User: I am studying a 65-residue minibinder against a type-4 uracil-DNA glycosylase from Alphaproteobacteria.

Target: MESALDYWSARALLEWQAELGATEALCDEPIDRYALEQAAPKPKPGAAPAPPPKPKEVDPVDAALKAAKGAASLPALRDALEGFSHCDLKRGARNLVFSDGQAGARVMIIGEAPGRDEDLQGKPFAGRDGQLLDKMLEAIGLSRAESVYLTNVLPWRPPQNRDPLPVEIAMLAPFLERHVALAEPEILVLMGNISCQAVLGKRGITRLRGQWDQAWGKPVMPMFHPGYLLRQPQQKRLAWGDLLELKARLGALS

Starting binder: LRGIRRASPNPDDGWLEFEGLIPEDPAALEAFLAELEEMAATDPELSPAEQKFLRNFVDWMRAGR

Folding the sequences together gives this model.
């Protein structure tokens, strides 16, 4: 029985690596420059088709910055994400996955991306990862219902649960920064490499975890993602140390 | 009590620390968790909050296995 669990963990990791065949780059094109360059002449009818004008003349990151800056509340930020048209992830997703937990909580936890269960339910951390996260929080006297606020770097499920692309992270980071500013946590917890990349501009969760950092005017604790801990349960020992550091920091701030 | 100490002056805070390393070996880990679970159920020196801390730790370490 125990070997079947190890097999499934190894298989999930291999499938994750094998499914990185996504071909669409969402933000490769410099949109603003084409609008300025195409102001004057009209193409002649009957010529070989000129390349059509690129339909998106706006830099998606600049569009994200403006949309996020314009949101003055959490509901307005959710509406800004709902209306944001430059991210192709929306087409494949069932639901926008904005947040869960307690708005105004002292601790904000940032995961990576919705999976199947999160996409179906419209809530972050809704599957097995979320069940383990709830146990992690409970172990140090925190709860989703009372004392933490949850979100992900990506608010839409990537196709086939592929890893987030760097351009997707870059485009959605302005919304995440605004989300943090509006939620006003005292402490950020970054669960996994993707959240560390989005918030700290750093990778290497094994090196980063357990060491206090700073971003957006907030203390930041990188931790292992619960999905990683499900596959590598021996790492719960290290995660326990990180949870105790979080609890100690919270006690000192009160 | 063996292998644990209070991390707060108030036992009603429920903060405990383990004096030794948490075992890496799965069989040794399960023996350790079983000992903590027994301690949470039977040790009269632990406050209700400390008992809950130990049970929550044991539950978390066992979850998803």
């Amino acid at each position: 029985m125990e070997s079947a669990l190890d097999y499934w963990s190894a298989r999930a990791l291999l499938e994750w690596q094998a499914e990185l065949g996504a071909t669409e780059a969402l933000c490769d094109e410099p949109i603003d420059r084409y609008a300025l360059e195409q102001a004057a002449p009209k193409p002649k009818p009957g010529a070989a088709p000129a390349p059509p004008p690129k339909p998106k003349e706006v830099d998606p990151v600049d569009a994200a910055l403006k949309a996020a800056k314009g949101a003055a509340s959490l509901p307005a930020l959710r509406d800004a994400l709902e209306g944001f048209s430059h991210c192709d992830l929306k087409r494949g997703a069932r639901n926008l996955v904005f947040s869960d937990g307690q708005a105004g909580a002292r601790v904000m936890i940032i995961g990576e991306a919705p999976g199947r269960d999160e996409d179906l339910q419209g809530k972050p951390f809704a599957g097995r990862d979320g069940q383990l996260l709830d146990k992690m929080l409970e172990a140090i006297g925190l709860s989703r219902a009372e004392s933490v606020y949850l979100t992900n770097v990506l608010p839409w499920r990537p196709p086939q649960n592929r890893d987030p692309l760097p351009v997707e992270i870059a485009m959605l980071a302005p919304f995440l920064e605004r989300h943090v500013a509006l939620a006003e946590p005292e402490i950020l917890v970054l669960m996994g490499n993707i959240s560390c990349q989005a918030v700290l501009g750093k990778r290497g969760i094994t090196r980063l975890r357990g060491q206090w950092d700073q971003a957006w005017g907030k203390p930041v604790m990188p931790m292992f993602h619960p999905g990683y801990l499900l596959r590598q349960p021996q790492q719960k020992r290290l995660a326990w140390g990180d949870l105790l550091e979080l609890k100690a920091r919270l006690g000192a701030l009160s | 009590l063996r292998g644990i100490r209070r991390a707060s002056p108030n036992p009603d805070d429920g903060w405990l620390e383990f004096e030794g390393l948490i075992p890496e070996d799965p069989a040794a880990l399960e023996a350790f968790l079983a000992e903590l679970e027994e301690m949470a159920a039977t040790d009269p020196e632990l406050s209700p909050a400390e008992q809950k801390f130990l049970r929550n730790f044991v539950d978390w370490m066992r979850a998803g296995r």

How does it sit on the target?

Expert: The starting design has no reliably predicted placement. Every structure and effect here is computed, and none rests on binding measurements. Each variant is built on, and compared with, the best design so far, called the reference.

User: Is the Q51K variant expected to keep, gain or lose binding?

Expert: It is predicted to gain a great deal, and becomes the reference. With lysine replacing glutamine in its second helix, the binder now takes up a defined position. Lys51 itself makes no lasting contact with the target, so contacts do not explain the gain.

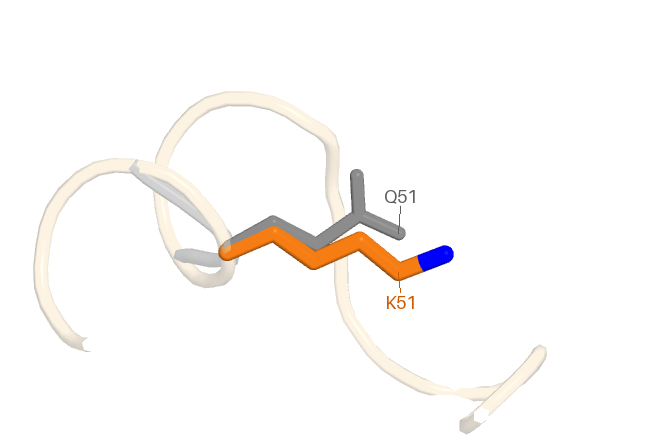
Q51K, with the old binder overlaid on the new pose and no target residue near enough to draw; close-ups show old side chains in gray, new ones in orange and target residues in blue. Here and below, any dashes link polar atoms that lie close in one sampled model; the text counts only contacts that most of the models share.

User: Do the predictions make W60F worth synthesizing for tighter binding?

Expert: Yes, the predicted gain is large, and this change carries forward too. In the second helix, Trp60 lies against the target's Lys135, Met136, Ala139, Lys236, Trp240 and Leu243. Phe60 trades Ala139 for Leu132 and keeps the rest, along with a backbone hydrogen bond to Lys236. The smaller ring probably fits better among these hydrophobic side chains and lysine stems.

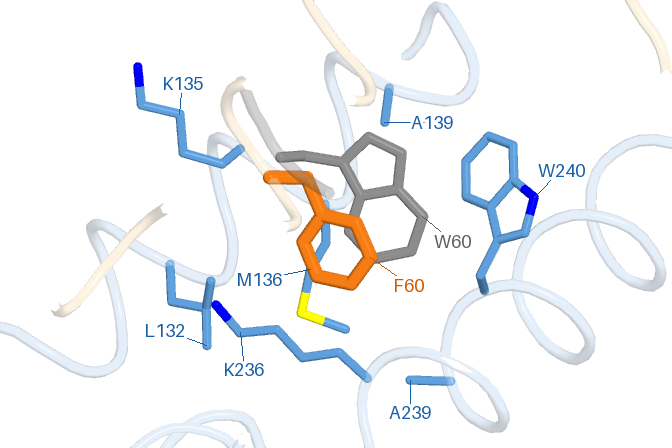
W60F among target residues including Leu132, Lys135, Met136, Ala139, Lys236 and Trp240.

User: Should I expect F18H to leave binding intact, or change it?

Expert: Expect a change, much for the worse. Loop residue Phe18 only grazes the target's Trp240, and His18 grazes Leu244 instead. The binder shifts: its Leu16 and Glu19 form backbone hydrogen bonds to the target, while its Trp15 leaves target Lys247. Phenylalanine may support the loop's shape in a way the more polar histidine cannot.

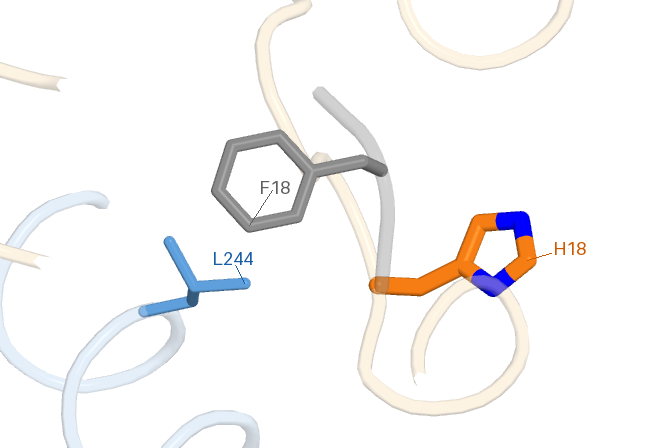
F18H near target Leu244, with the old binder overlaid on the new pose.

User: Is R5E likely to keep, gain or lose binding?

Expert: It is likely to keep it, and the reference stays. Neither arginine nor glutamate at this loop position holds a contact with the target, which may be why reversing the charge is tolerated. Binder Glu19 newly meets target Trp240, with no evident benefit.

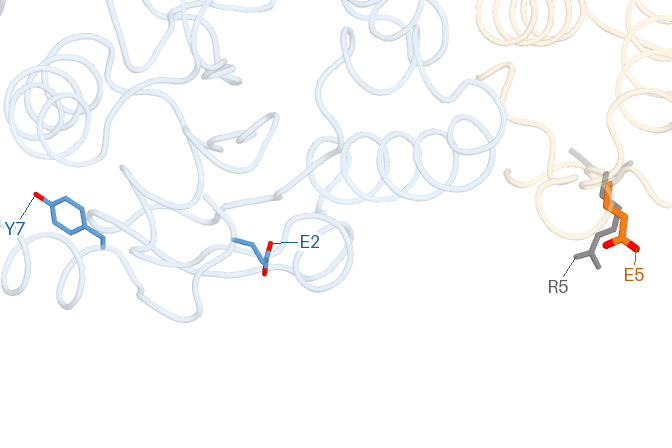
R5E with target Glu2 and Tyr7.

User: Would N56Q be worth making, going by the predictions?

Expert: No, it probably binds worse. From the second helix, Asn56 rests against the target's Glu138 and Ala139 and hydrogen-bonds to the backbone of Glu138. Gln56 retains only the packing with Glu138. Its extra methylene seems to carry the amide out of position for that bond.

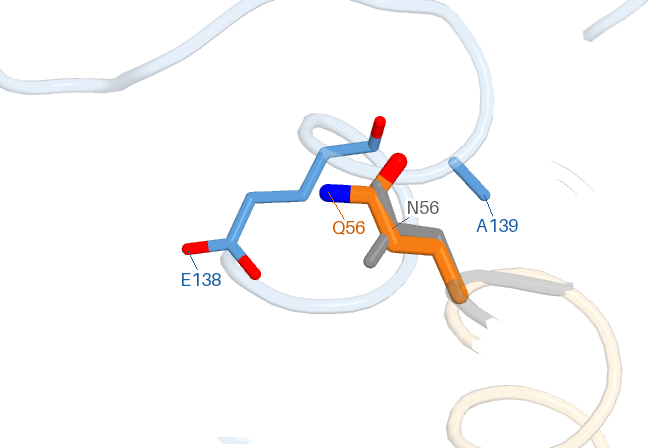
N56Q beside target Glu138 and Ala139.

User: Should I expect E19M to alter binding?

Expert: Yes, predicted binding falls sharply. Glu19, in the loop, lies against target Leu244, and Met19 extends that contact to Arg237, Trp240 and Gly241. But the binder moves, and although its Gly64 gains a backbone hydrogen bond to target Arg128, its Glu24 stops packing against Arg237. The added hydrophobic contact may come at the cost of the loop's placement.

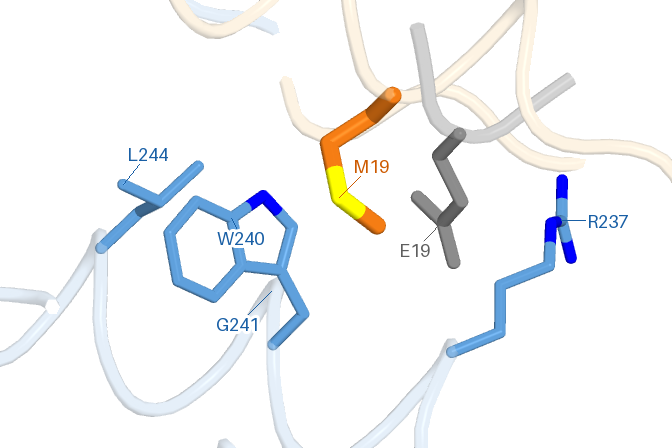
E19M with target Arg237, Trp240, Gly241 and Leu244, the old binder overlaid on the new pose.

User: Which way is binding expected to go with I22S?

Expert: It is expected to drop steeply. Loop residue Ile22 nestles against the target's Arg237 and Trp240, whereas Ser22 just brushes Arg237. The binder shifts, again bonding Gly64 to target Arg128, and its Glu24 loses both packing and salt bridge with Arg237. Isoleucine's nonpolar bulk probably anchors this stretch of loop.

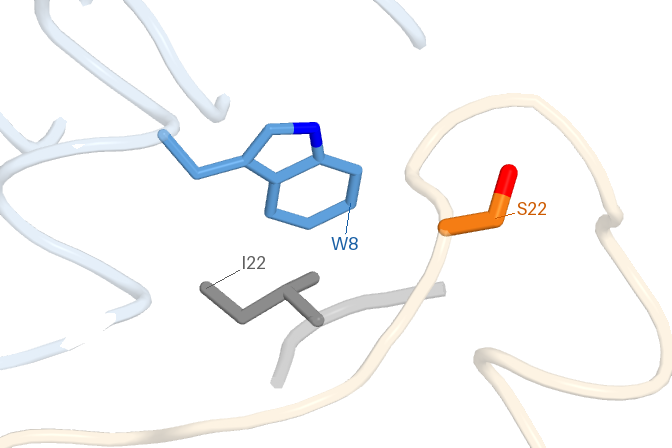
I22S with target Trp8, the old binder overlaid on the new pose.

User: Is a variant combining E24R and F60R a good prospect for synthesis?

Expert: No, it is predicted to bind far worse, and has no dependable placement. Arg24 puts a positive charge where glutamate pairs with target Arg237, and Arg60 puts another where phenylalanine fills a hydrophobic patch flanked by lysines. Either could be damaging, and their effects cannot be separated here.

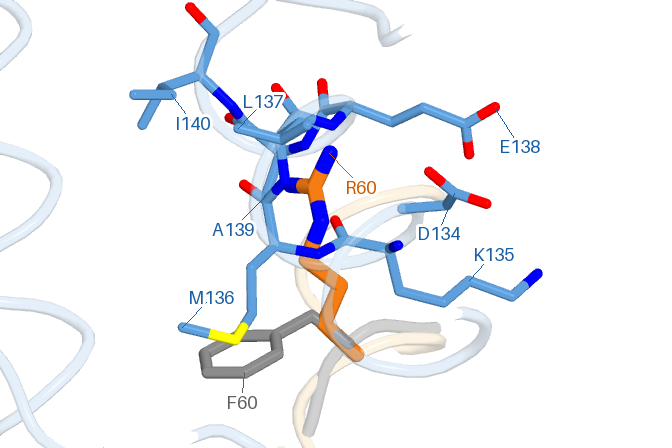
F60R near target residues Asp134 to Ile140, with the variant overlaid on the earlier design's pose.

User: Should I expect G64E to leave binding as it is?

Expert: No, expect it to weaken. Gly64, in the loop at the binder's end, lightly touches the target's Arg128 and Leu230. Glu64 touches only Leu230 and forms no salt bridge with the arginine. Such faint contacts explain little, though glycine's small size or flexibility may suit this spot.

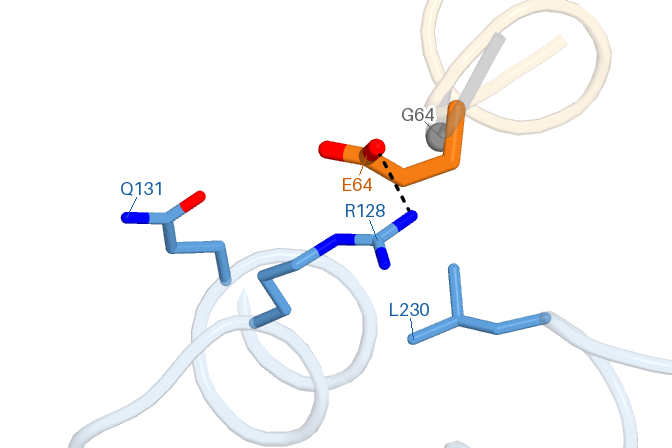
G64E near target Arg128, Gln131 and Leu230.

User: Is F53I predicted to keep, gain or lose binding?

Expert: It is predicted to lose heavily. Phe53, in the second helix, presses on target Trp240, while Ile53 only skims Glu138, Ala139 and Gly141. Binder Phe60 also loses Trp240, and new contacts from binder Trp15 and Glu19 do not compensate. Hydrophobicity alone seems insufficient here; the ring's reach and shape probably matter.

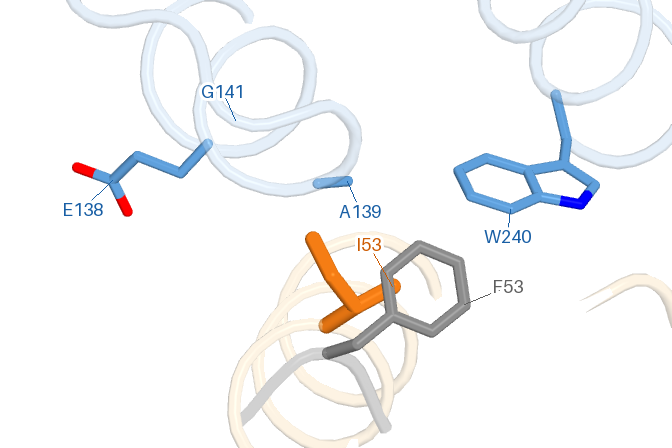
F53I with target Glu138, Ala139, Gly141 and Trp240.

User: If I want tighter binding, do the predictions support making F57N?

Expert: No, it probably binds less tightly. Phe57, a helical turn further on, also leans on target Trp240. Asn57 keeps that contact, adds Ala139, and hydrogen-bonds to Trp240 and the backbone of Ala139. Other contacts form nearby, but binder Phe53 leaves Trp240 and binder Met61 loses its backbone bond to target Lys236. The new polar bonds apparently cannot replace a well-packed ring.

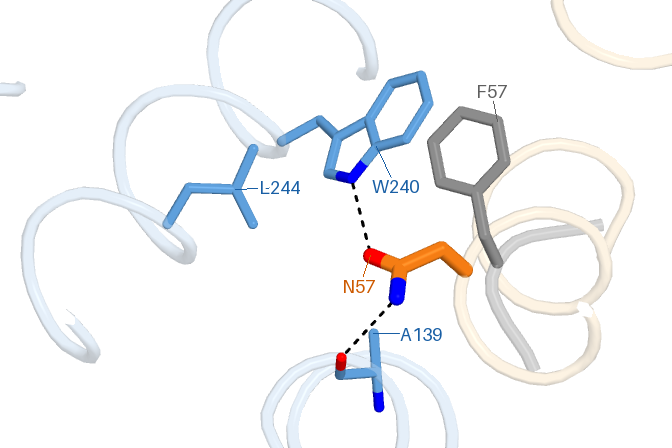
F57N with target Ala139, Trp240 and Leu244.

User: Should I expect F57L together with F60A to affect binding?

Expert: Yes, the predicted loss is large, and the binder's position becomes uncertain. Leu57 removes a ring from target Trp240, and Ala60 is presumably too small to span the patch from Leu132 to Leu243. Since both change at once, this does not tell us whether leucine alone would be tolerated.

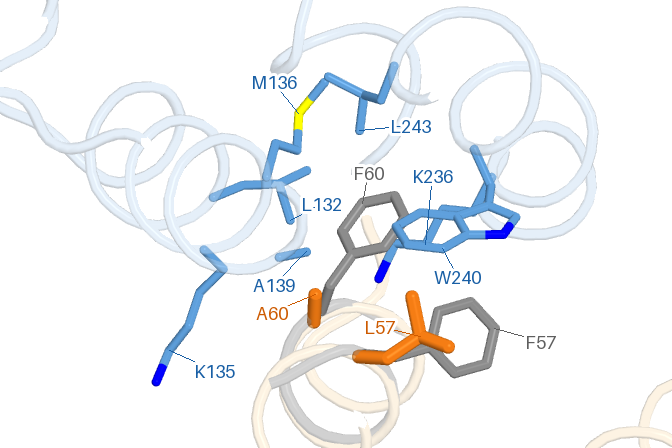
F57L and F60A with target residues including Met136, Lys236, Trp240 and Leu243, the variant overlaid on the earlier design's pose.

User: Is E19D with D59S expected to keep, gain or lose binding?

Expert: It is expected to gain, and this variant becomes the reference. Asp19 keeps the charge of glutamate and its contact with target Leu244. In the second helix, Asp59 scarcely reaches target Lys135, whereas Ser59 hydrogen-bonds to it. Binder Trp15 also gains target Ala248. The new bond or the shorter acid could be helping, but neither change appears alone, so neither can take the credit.

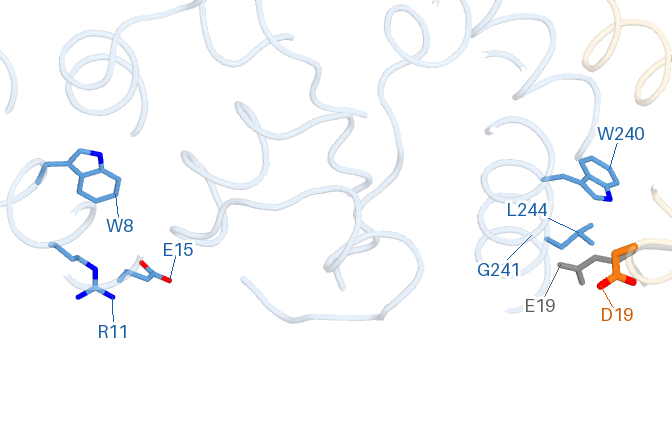
E19D among target residues including Trp240, Gly241 and Leu244.

User: Does F18M look worth synthesizing?

Expert: No, its predicted binding is weaker. Met18 grazes target Trp240 just as Phe18 does, so the differences lie elsewhere. Binder Trp15 leaves the target's Leu244 and Ala248 for Ile140, and binder Asn56 loses target Ala139. A flexible hydrophobic chain may brace the loop less well than a ring.

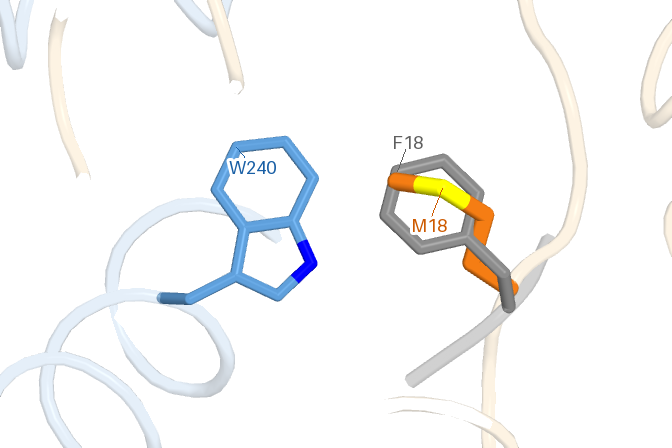
F18M beside target Trp240.

User: Should I expect F18A to preserve binding or change it?

Expert: Expect a large change for the worse. Ala18 loses the light touch on target Trp240, and binder Phe60 loses target Lys135. That seems little for such a drop. Since histidine and methionine also fare worse, I infer that Phe18 mainly supports the binder's own structure.

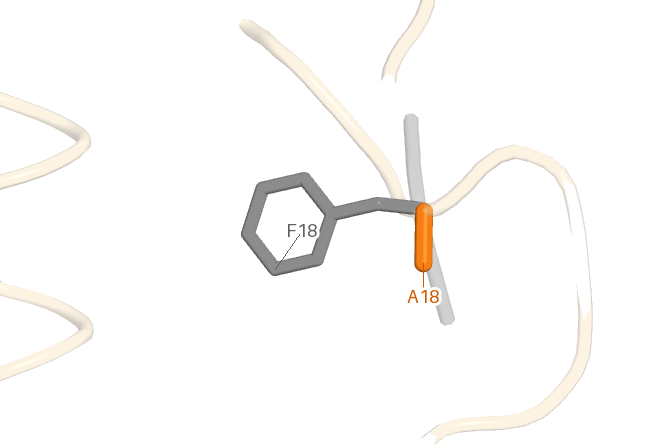
F18A, with the old binder overlaid on the new pose and no target residue near enough to draw.

User: Is D13E likely to keep, gain or lose binding?

Expert: It is likely to lose binding. Loop residue Asp13 forms a salt bridge with target Lys247, while Glu13 holds no contact, and binder Asn56 slips off target Ala139. The charge is the same, so side-chain length probably decides whether the pair forms.

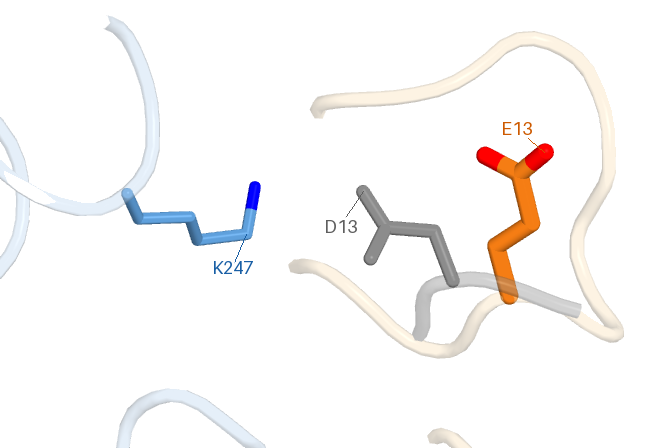
D13E with target Lys247.

User: Which design comes out best, and what does this target want from a binder?

Expert: The best carries Q51K, W60F, E19D and D59S. It has a confidently modelled interface and is predicted to bind far better than the start.

Final binder: LRGIRRASPNPDDGWLEFDGLIPEDPAALEAFLAELEEMAATDPELSPAEKKFLRNFVSFMRAGR

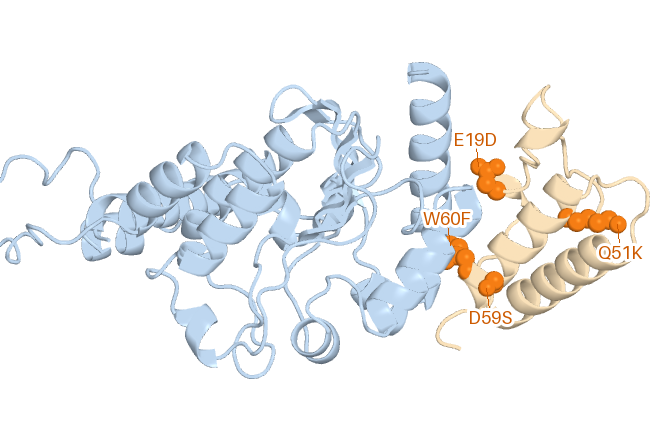
The final complex, with the target in pale blue, the binder in pale orange and side chains that differ from the start as orange spheres.

The predictions favor hydrophobic packing around the target's Trp240, supplied by binder Phe53, Phe57, Phe60 and the branched Ile22. Position 60 does better with phenylalanine than tryptophan, reaching across to target Leu132, Met136 and Leu243. Binder Trp15 covers the target's Leu244, Lys247 and Ala248.

Around that core, they favor polar side chains of matching length and charge: binder Asp13 for target Lys247, Glu24 for Arg237, and Asn56 for the backbone of Glu138. Binder Ser59 bonds to target Lys135 and Asp19 rests on Leu244, though their benefit is seen only jointly. The backbone at binder positions 60, 61 and 63 holds target Lys236. Binder Lys51, Phe18 and Gly64 are also preferred, despite little or no direct contact.

The predictions argue against shrinking the core phenylalanines or Ile22 or making them polar, lengthening Asp13 or Asn56, placing methionine at 19, and introducing arginines at 24 and 60 together. Extra contacts at one position are no advantage in these models when the surrounding ones come loose.